# Nanobody design notes: Immunity protein 50

The target is Immunity protein 50 of a polymorphic toxin system, from Gammaproteobacteria; the chain shown may be one domain of it. Immunity proteins of this kind protect a bacterium from toxins made by itself or its kin. The binder is a nanobody. The structures here are computed models, and the verdicts on whether a mutation raises, lowers or preserves binding are computed too; nothing was measured, so whether any design really binds is unknown.

Target sequence: MKFDNRYIIEIGSLIIQSDDLTTEDWDSVSIIFDVGEGHVANSGFIYLGNDVEPCIAEIDDEPVAIDNKVIEFREHIESVSGHKFKQLLVQIERGSGKIKIDFEFDNHERWKITPSNINEIKGYLKPNFD

Starting design: QVQLVESGGGSVQAGGSLRLSCAASGSTSSINQVGWFRQAPGKEREGVAALKRRGGKTYYANSVKGRFTVSLDNAKNTVYLQMNSLKPEDTALYYCAASSFPLNDFLDVSAYQYWGQGTQVTVSA

Predicted starting complex, target first:
Amino acid sequence: MKFDNRYIIEIGSLIIQSDDLTTEDWDSVSIIFDVGEGHVANSGFIYLGNDVEPCIAEIDDEPVAIDNKVIEFREHIESVSGHKFKQLLVQIERGSGKIKIDFEFDNHERWKITPSNINEIKGYLKPNFD
Amino acid sequence: QVQLVESGGGSVQAGGSLRLSCAASGSTSSINQVGWFRQAPGKEREGVAALKRRGGKTYYANSVKGRFTVSLDNAKNTVYLQMNSLKPEDTALYYCAASSFPLNDFLDVSAYQYWGQGTQVTVSA
Repeated sequence: MKFDNRYIIEIGSLIIQSDDLTTEDWDSVSIIFDVGEGHVANSGFIYLGNDVEPCIAEIDDEPVAIDNKVIEFREHIESVSGHKFKQLLVQIERGSGKIKIDFEFDNHERWKITPSNINEIKGYLKPNFD
Repeated sequence: QVQLVESGGGSVQAGGSLRLSCAASGSTSSINQVGWFRQAPGKEREGVAALKRRGGKTYYANSVKGRFTVSLDNAKNTVYLQMNSLKPEDTALYYCAASSFPLNDFLDVSAYQYWGQGTQVTVSA
């Protein structure tokens, strides 16, 4: 599937500027966006060495900016593919500046963080750019 | 597991104040956000105020901004809701809520995994 990469660059730039990522040291980050009709929400993890901490992607003076950009990207993906993703996974490695994305079009629970899976899924979602 | 117990509800005349407390026990170090919700008879439960633990940022429903203040005392594992300038439309059962994972939809019920039994607030004209 071919799409405008400027969306990915802008989403990644906004995530890096988020409160959690500007106040904490980090090697890599995974952010999951859950997108449904009339709503978007996000959650994720910061990785530093062997340490893993929960986080969200939110900019203090623009708290909905990142989520709104993901909605715009979802509309673009629908326009070029005919399909609306239900989850978007964005992974960033700080040292290299590399960004990787994954779409989930069918299973809205694929990357859902829950009380029962949080200790497993935090390892499962650890970015690997090698 | 986390247990939440609300207290401080009661009856008050319009213009009055109440302070709700929510005592948390159990695995409280895992909590990333806390919130207050309310449900009036015949209505859906709605978000009132919330607090993100990292950084302490607070979030309020438009109907309560400037009147209500949420706060957290980490030493006592207690969440407070200070309610000032109360109106009859604030009458509801108030619930304390908490979550061990972050979700940036702080005033939505789906962001919360633990719930108290509720404390009644009644505001008379």

Numbering is sequential along each chain.

## How the starting design sits

All three CDRs of the nanobody reach the target. CDR2 faces an acidic area: binder K52 and R54 form salt bridges with target D20, R54 also with E24, and K57 with E58 and D60. Binder Y59 hydrogen-bonds to E58 and packs against it. In CDR1, binder N32 rests on target P54.

CDR3 lies along a target strand that includes A41 and N42. Binder N104 is its most connected residue. Its backbone pairs with the backbone of N42, its side chain hydrogen-bonds to that same backbone and to D67, and it packs on A41, N42 and I56. Around it, binder P102 covers P54 and C55, L103 covers A41, F106 covers I56, and F101 and Q113 lean on P115. This design is the first parent sequence.

## Round 1: N104L

The mutation swaps a polar CDR3 side chain for a greasy one of similar size. Predicted affinity is much lower, and the parent sequence stays. N104 uses its side chain to hydrogen-bond to the backbone of target N42 and to D67. Leucine can do neither, which probably explains much of the loss. The model gives no reliable placement for the variant, so its new contacts cannot be read.

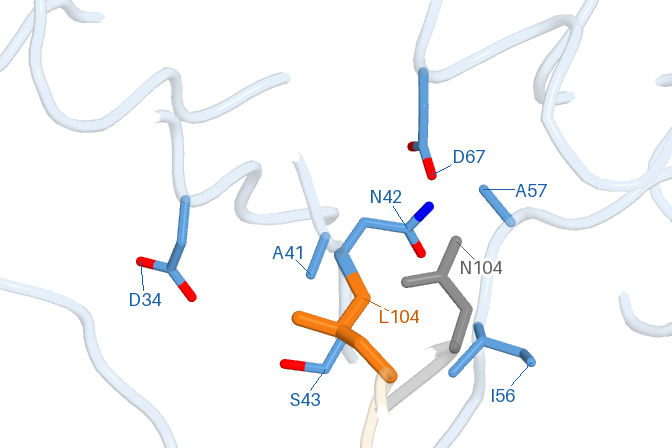
Close-up of N104L with target residues A41, N42, I56 and D67 among those drawn; the old side chain is gray, the new one orange and the target's residues blue. In every panel, a dashed line is a polar contact in that particular model; the description keeps to bonds found in a majority of the models.

## Round 2: R54W

Here a charged CDR2 residue becomes a large aromatic one. The mutation is predicted to weaken binding greatly, so R54 stays. In the parent sequence, R54 forms salt bridges with target D20 and E24, and its side chain hydrogen-bonds to the backbone of P54. Tryptophan carries no charge to offer these acids, a likely reason for the drop. The variant's own position is too uncertain to describe.

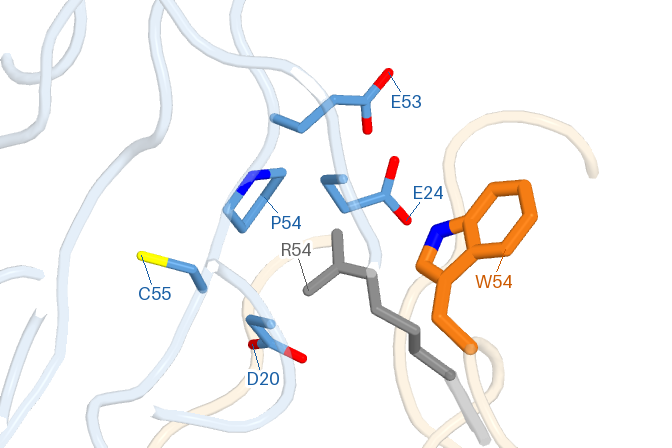
Close-up of R54W beside target residues D20, E24, E53, P54 and C55.

## Round 3: F101Y + P102S + L103P + D105G

This round rewrites much of the CDR3 tip at once. Predicted affinity falls sharply, and none of the mutations is carried forward. Before the change, F101 packs on target P115, P102 on P54 and C55, and L103 on A41, while D105 only grazes A41. Serine and glycine offer less nonpolar surface than the residues they replace, which may contribute. Still, the mutations came together and the modelled pose is unreliable, so no single one can be blamed.

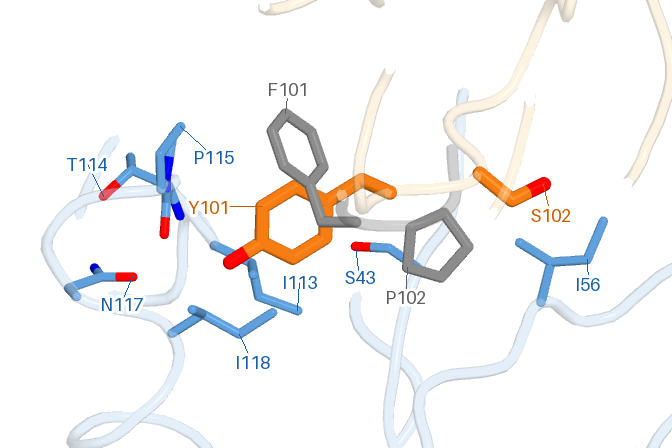
Close-up of F101Y and P102S, laid onto the earlier design's pose, with target residues including I56, I113, P115 and I118.

## Round 4: N104Y

Position 104 now receives a bulky aromatic side chain with a hydroxyl group. It is predicted to weaken binding by a large margin; the parent sequence keeps N104. The asparagine sits close among target A41, N42, I56 and D67, so the size of tyrosine is a plausible problem, even though it keeps some polarity. The model does not settle on a pose that would show what replaces the lost contacts.

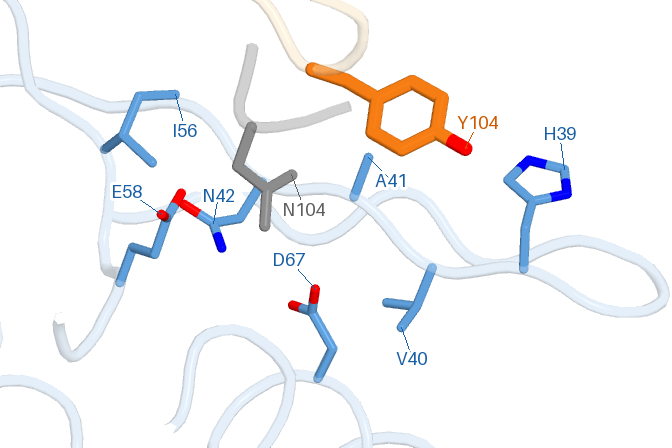
Close-up of N104Y near target residues A41, N42, I56 and D67.

## Round 5: R54N + Y59N + P102Y + N104H

These mutations span CDR2 and CDR3. Predicted affinity is far lower, and all of them are dropped. R54N removes the positive charge that faces target D20 and E24, a likely part of the cost. Y59N alters the contact with E58, P102Y the packing on P54 and C55, and N104H the polar contacts with N42 and D67. Their shares cannot be separated, and the variant's contacts are not dependable.

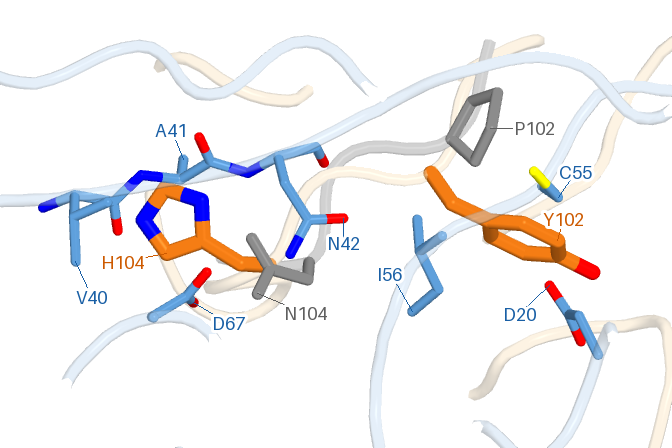
Close-up of P102Y and N104H, laid onto the earlier design's pose, with target residues including D20, N42, C55, I56 and D67.

## Round 6: F106L

One nonpolar CDR3 residue replaces another. Binding is predicted to weaken, clearly but less drastically than in the rounds above, and F106 remains. In the parent sequence its ring packs on target I56. Leucine is also greasy but smaller and not aromatic, so it probably covers that isoleucine less well. With no trustworthy pose for the variant, this stays an inference.

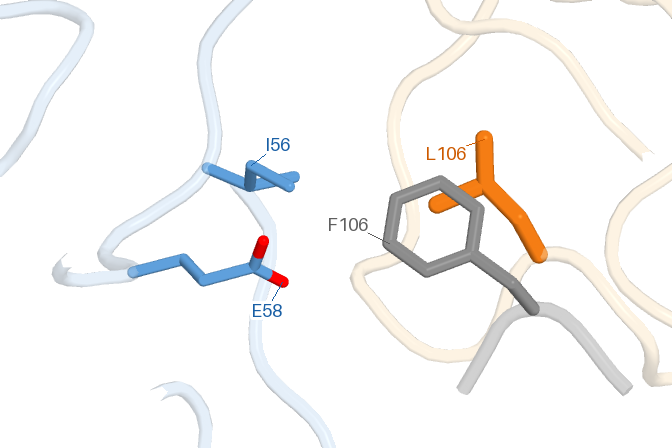
Close-up of F106L with target residues I56 and E58.

## Round 7: P102G + N104S

Both mutations shrink CDR3 side chains. Predicted affinity is higher, and the pair becomes part of the parent sequence. S104 keeps the backbone pairing with target N42 and the side-chain hydrogen bond to that residue's backbone, but gives up D67 and A41. G102 now only skims the surface where P102 packed on P54 and C55, and binder K52 loses its packing on I56. The contact changes are mostly losses, so they do not explain the gain; nor can it be assigned to either mutation.

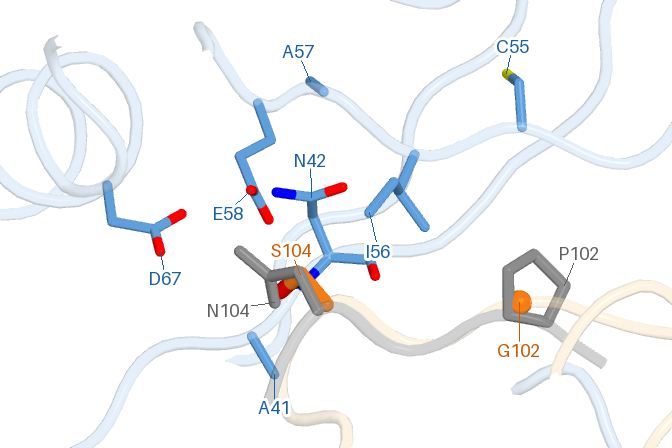
Close-up of N104S and P102G with target residues including A41, N42, C55, I56 and D67.

## Round 8: L103T

A greasy CDR3 residue gives way to a smaller, more polar one. The mutation is predicted to strengthen binding greatly, and T103 joins the parent sequence. L103 packed on target A41; T103 makes only light contact with A41, N42, S43 and I56. Elsewhere, K52 regains its packing on I56 and D105 gains a hydrogen bond to H39, while S104 no longer packs on I56. A smaller side chain may let the neighboring residues settle better, though the contacts do not prove it.

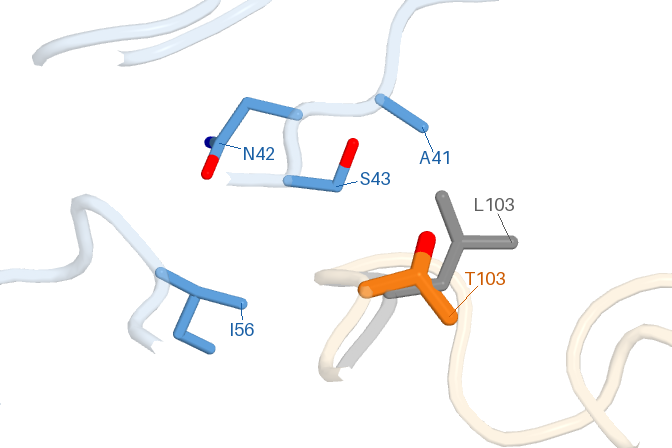
Close-up of L103T with target residues A41, N42, S43 and I56.

## Round 9: S104L

Position 104 is tested with leucine again, this time in place of serine. Predicted affinity drops steeply, and S104 stays. The serine side chain hydrogen-bonds to the backbone of target N42, and its own backbone pairs there too. Leucine has no polar group to make the side-chain bond, the likeliest cause of the loss. How the variant would sit is unclear from the model.

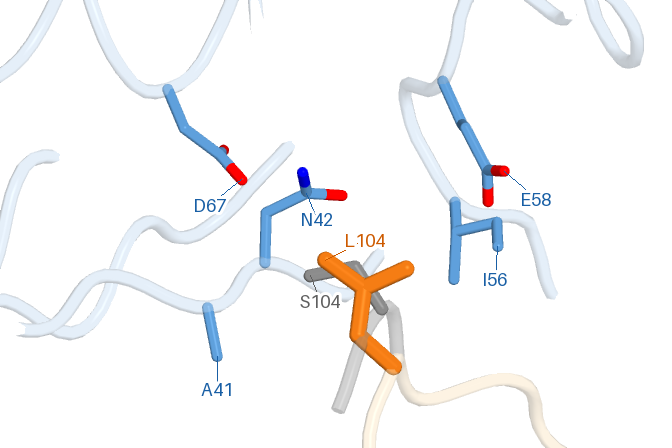
Close-up of S104L with target residues A41, N42, I56, E58 and D67.

## Round 10: N32R + G102P + S104V + D105P

One CDR1 mutation joins three in CDR3. Together they are predicted to weaken binding severely, and the parent sequence is unchanged. This variant has a readable pose. R32 leaves target P54 for a salt bridge with E53, and P102 packs on P54, C55 and I56 and makes a backbone hydrogen bond to S43. V104 keeps the backbone pairing with N42 but loses the side-chain hydrogen bond, and P105 loses the one to H39. Those lost polar contacts may outweigh the added packing, but the round does not isolate any mutation.

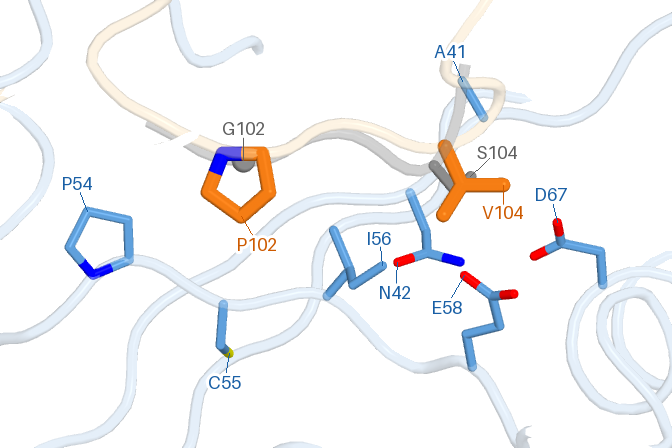
Close-up of S104V and G102P with target residues including N42, P54, C55, I56 and D67.

## Round 11: Y59K

A CDR2 tyrosine becomes a lysine. Predicted affinity rises, and K59 is carried forward. Y59 hydrogen-bonded to target E58 and packed on it; K59 forms a salt bridge with the same residue. Pairing opposite charges is a plausible reason for the gain, which comes despite D105 losing its hydrogen bond to H39.

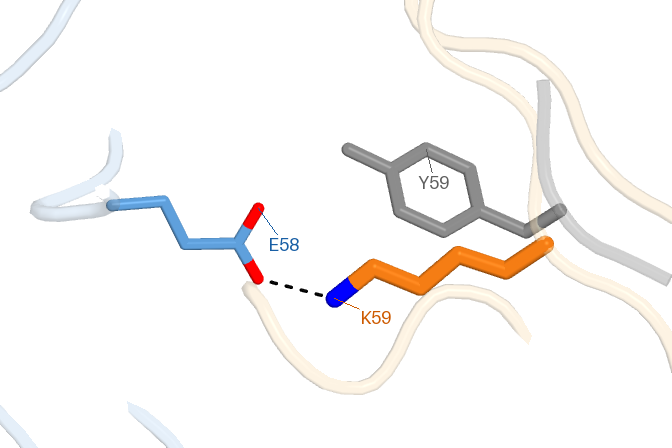
Close-up of Y59K facing target residue E58.

## Round 12: F101L

This mutation trades an aromatic CDR3 side chain for a smaller nonpolar one. Binding is predicted to weaken, so F101 stays. In the current parent sequence it packs on target I113, T114, P115 and I118, and L101 touches the same residues. The loss of the broad aromatic ring is a reasonable explanation, but the contacts at this position do not show it. Further away, K57 gains a salt bridge with D19, S104 packs on N42 and I56, and R54 stops packing on D20 and E24.

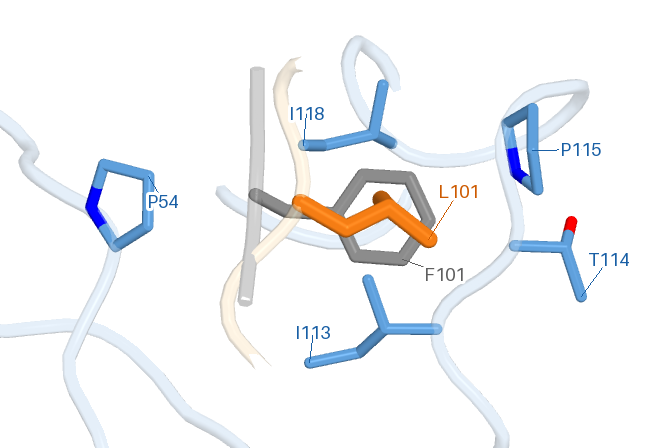
Close-up of F101L with target residues P54, I113, T114, P115 and I118.

## Round 13: R54K

One positively charged CDR2 residue replaces another. Predicted affinity is essentially unchanged, and the parent sequence keeps R54. The arginine forms salt bridges with target D20, E24 and E53 and hydrogen-bonds to the backbone of P54. Lysine holds only E24 and E53. The retained positive charge probably preserves most of what matters here, even with fewer contacts.

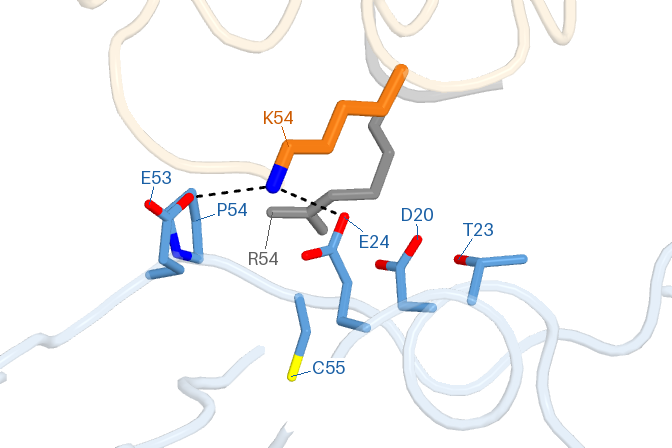
Close-up of R54K with target residues including D20, E24, E53 and P54.

## Round 14: F106I

Position 106 swaps its aromatic ring for a compact, branched nonpolar side chain. The mutation is predicted to weaken binding by a wide margin, and F106 is kept. F106 packs on target I56, whereas I106 holds no lasting contact with the target. Isoleucine is probably too small to fill the phenylalanine's place.

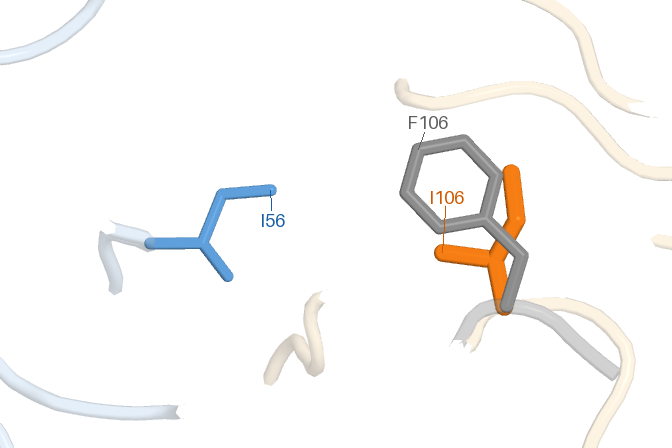
Close-up of F106I with target residue I56.

## Round 15: N32F + G55N + S110D + Y112M

The mutations touch all three CDRs. Predicted affinity is higher, and the whole set is carried forward. F32 extends the old packing on target P54 to C55 and I56, consistent with an aromatic ring covering a nonpolar patch. N55 adds a hydrogen bond to D19, where G55 had no lasting contact. D110 and M112 only brush P115, as their predecessors did. F32 and N55 have the clearest new contacts, but the gain belongs to the set.

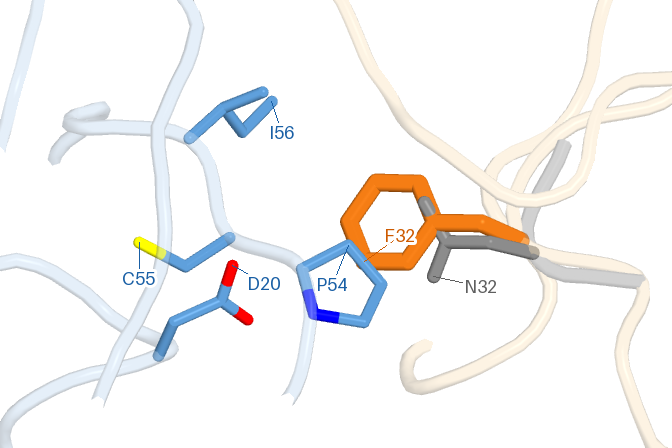
Close-up of N32F with target residues D20, P54, C55 and I56.

## The final design

The last parent sequence is the best overall, with predicted affinity far higher than that of the starting design. It combines the mutations kept from rounds 7, 8, 11 and 15, and its interface is modelled with confidence.

Final design: QVQLVESGGGSVQAGGSLRLSCAASGSTSSIFQVGWFRQAPGKEREGVAALKRRNGKTKYANSVKGRFTVSLDNAKNTVYLQMNSLKPEDTALYYCAASSFGTSDFLDVDAMQYWGQGTQVTVSA

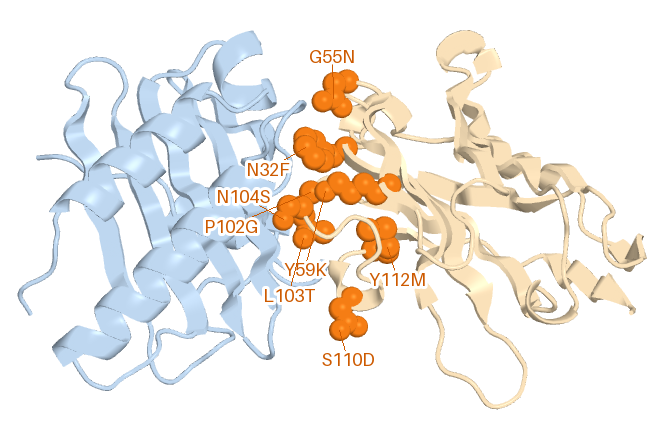
The whole final complex, with the target in pale blue, the binder in pale orange and the side chains that differ from the start as orange spheres.

## What this target wants from a binder

The predictions favor positive charge in CDR2, facing the target's acids. At position 54, arginine and lysine are nearly interchangeable, while tryptophan is much worse. Lysine at 59 beats tyrosine opposite E58. K52 and K57 also make salt bridges, with D20 and D60, but were never varied.

Position 104 calls for a small polar side chain that can hydrogen-bond to the backbone of N42. Leucine is strongly disfavored there in both backgrounds, as is tyrosine in place of asparagine. Serine arrived together with G102, so its advantage over asparagine is not established. Next to it, threonine at 103 is strongly preferred to leucine.

Keep phenylalanine at 106, over I56, and at 101, over I113, T114, P115 and I118: smaller nonpolar replacements are predicted to cost affinity at both. Phenylalanine at 32 and asparagine at 55 look promising over P54, C55, I56 and D19, but they were tested only as part of a set.

What to avoid, then, is losing the positive charge at 54, putting a bulky or purely greasy side chain at 104, or trimming the aromatic rings at 101 and 106. Added contacts alone are a poor guide: round 10 gains several and is still predicted to bind far less well.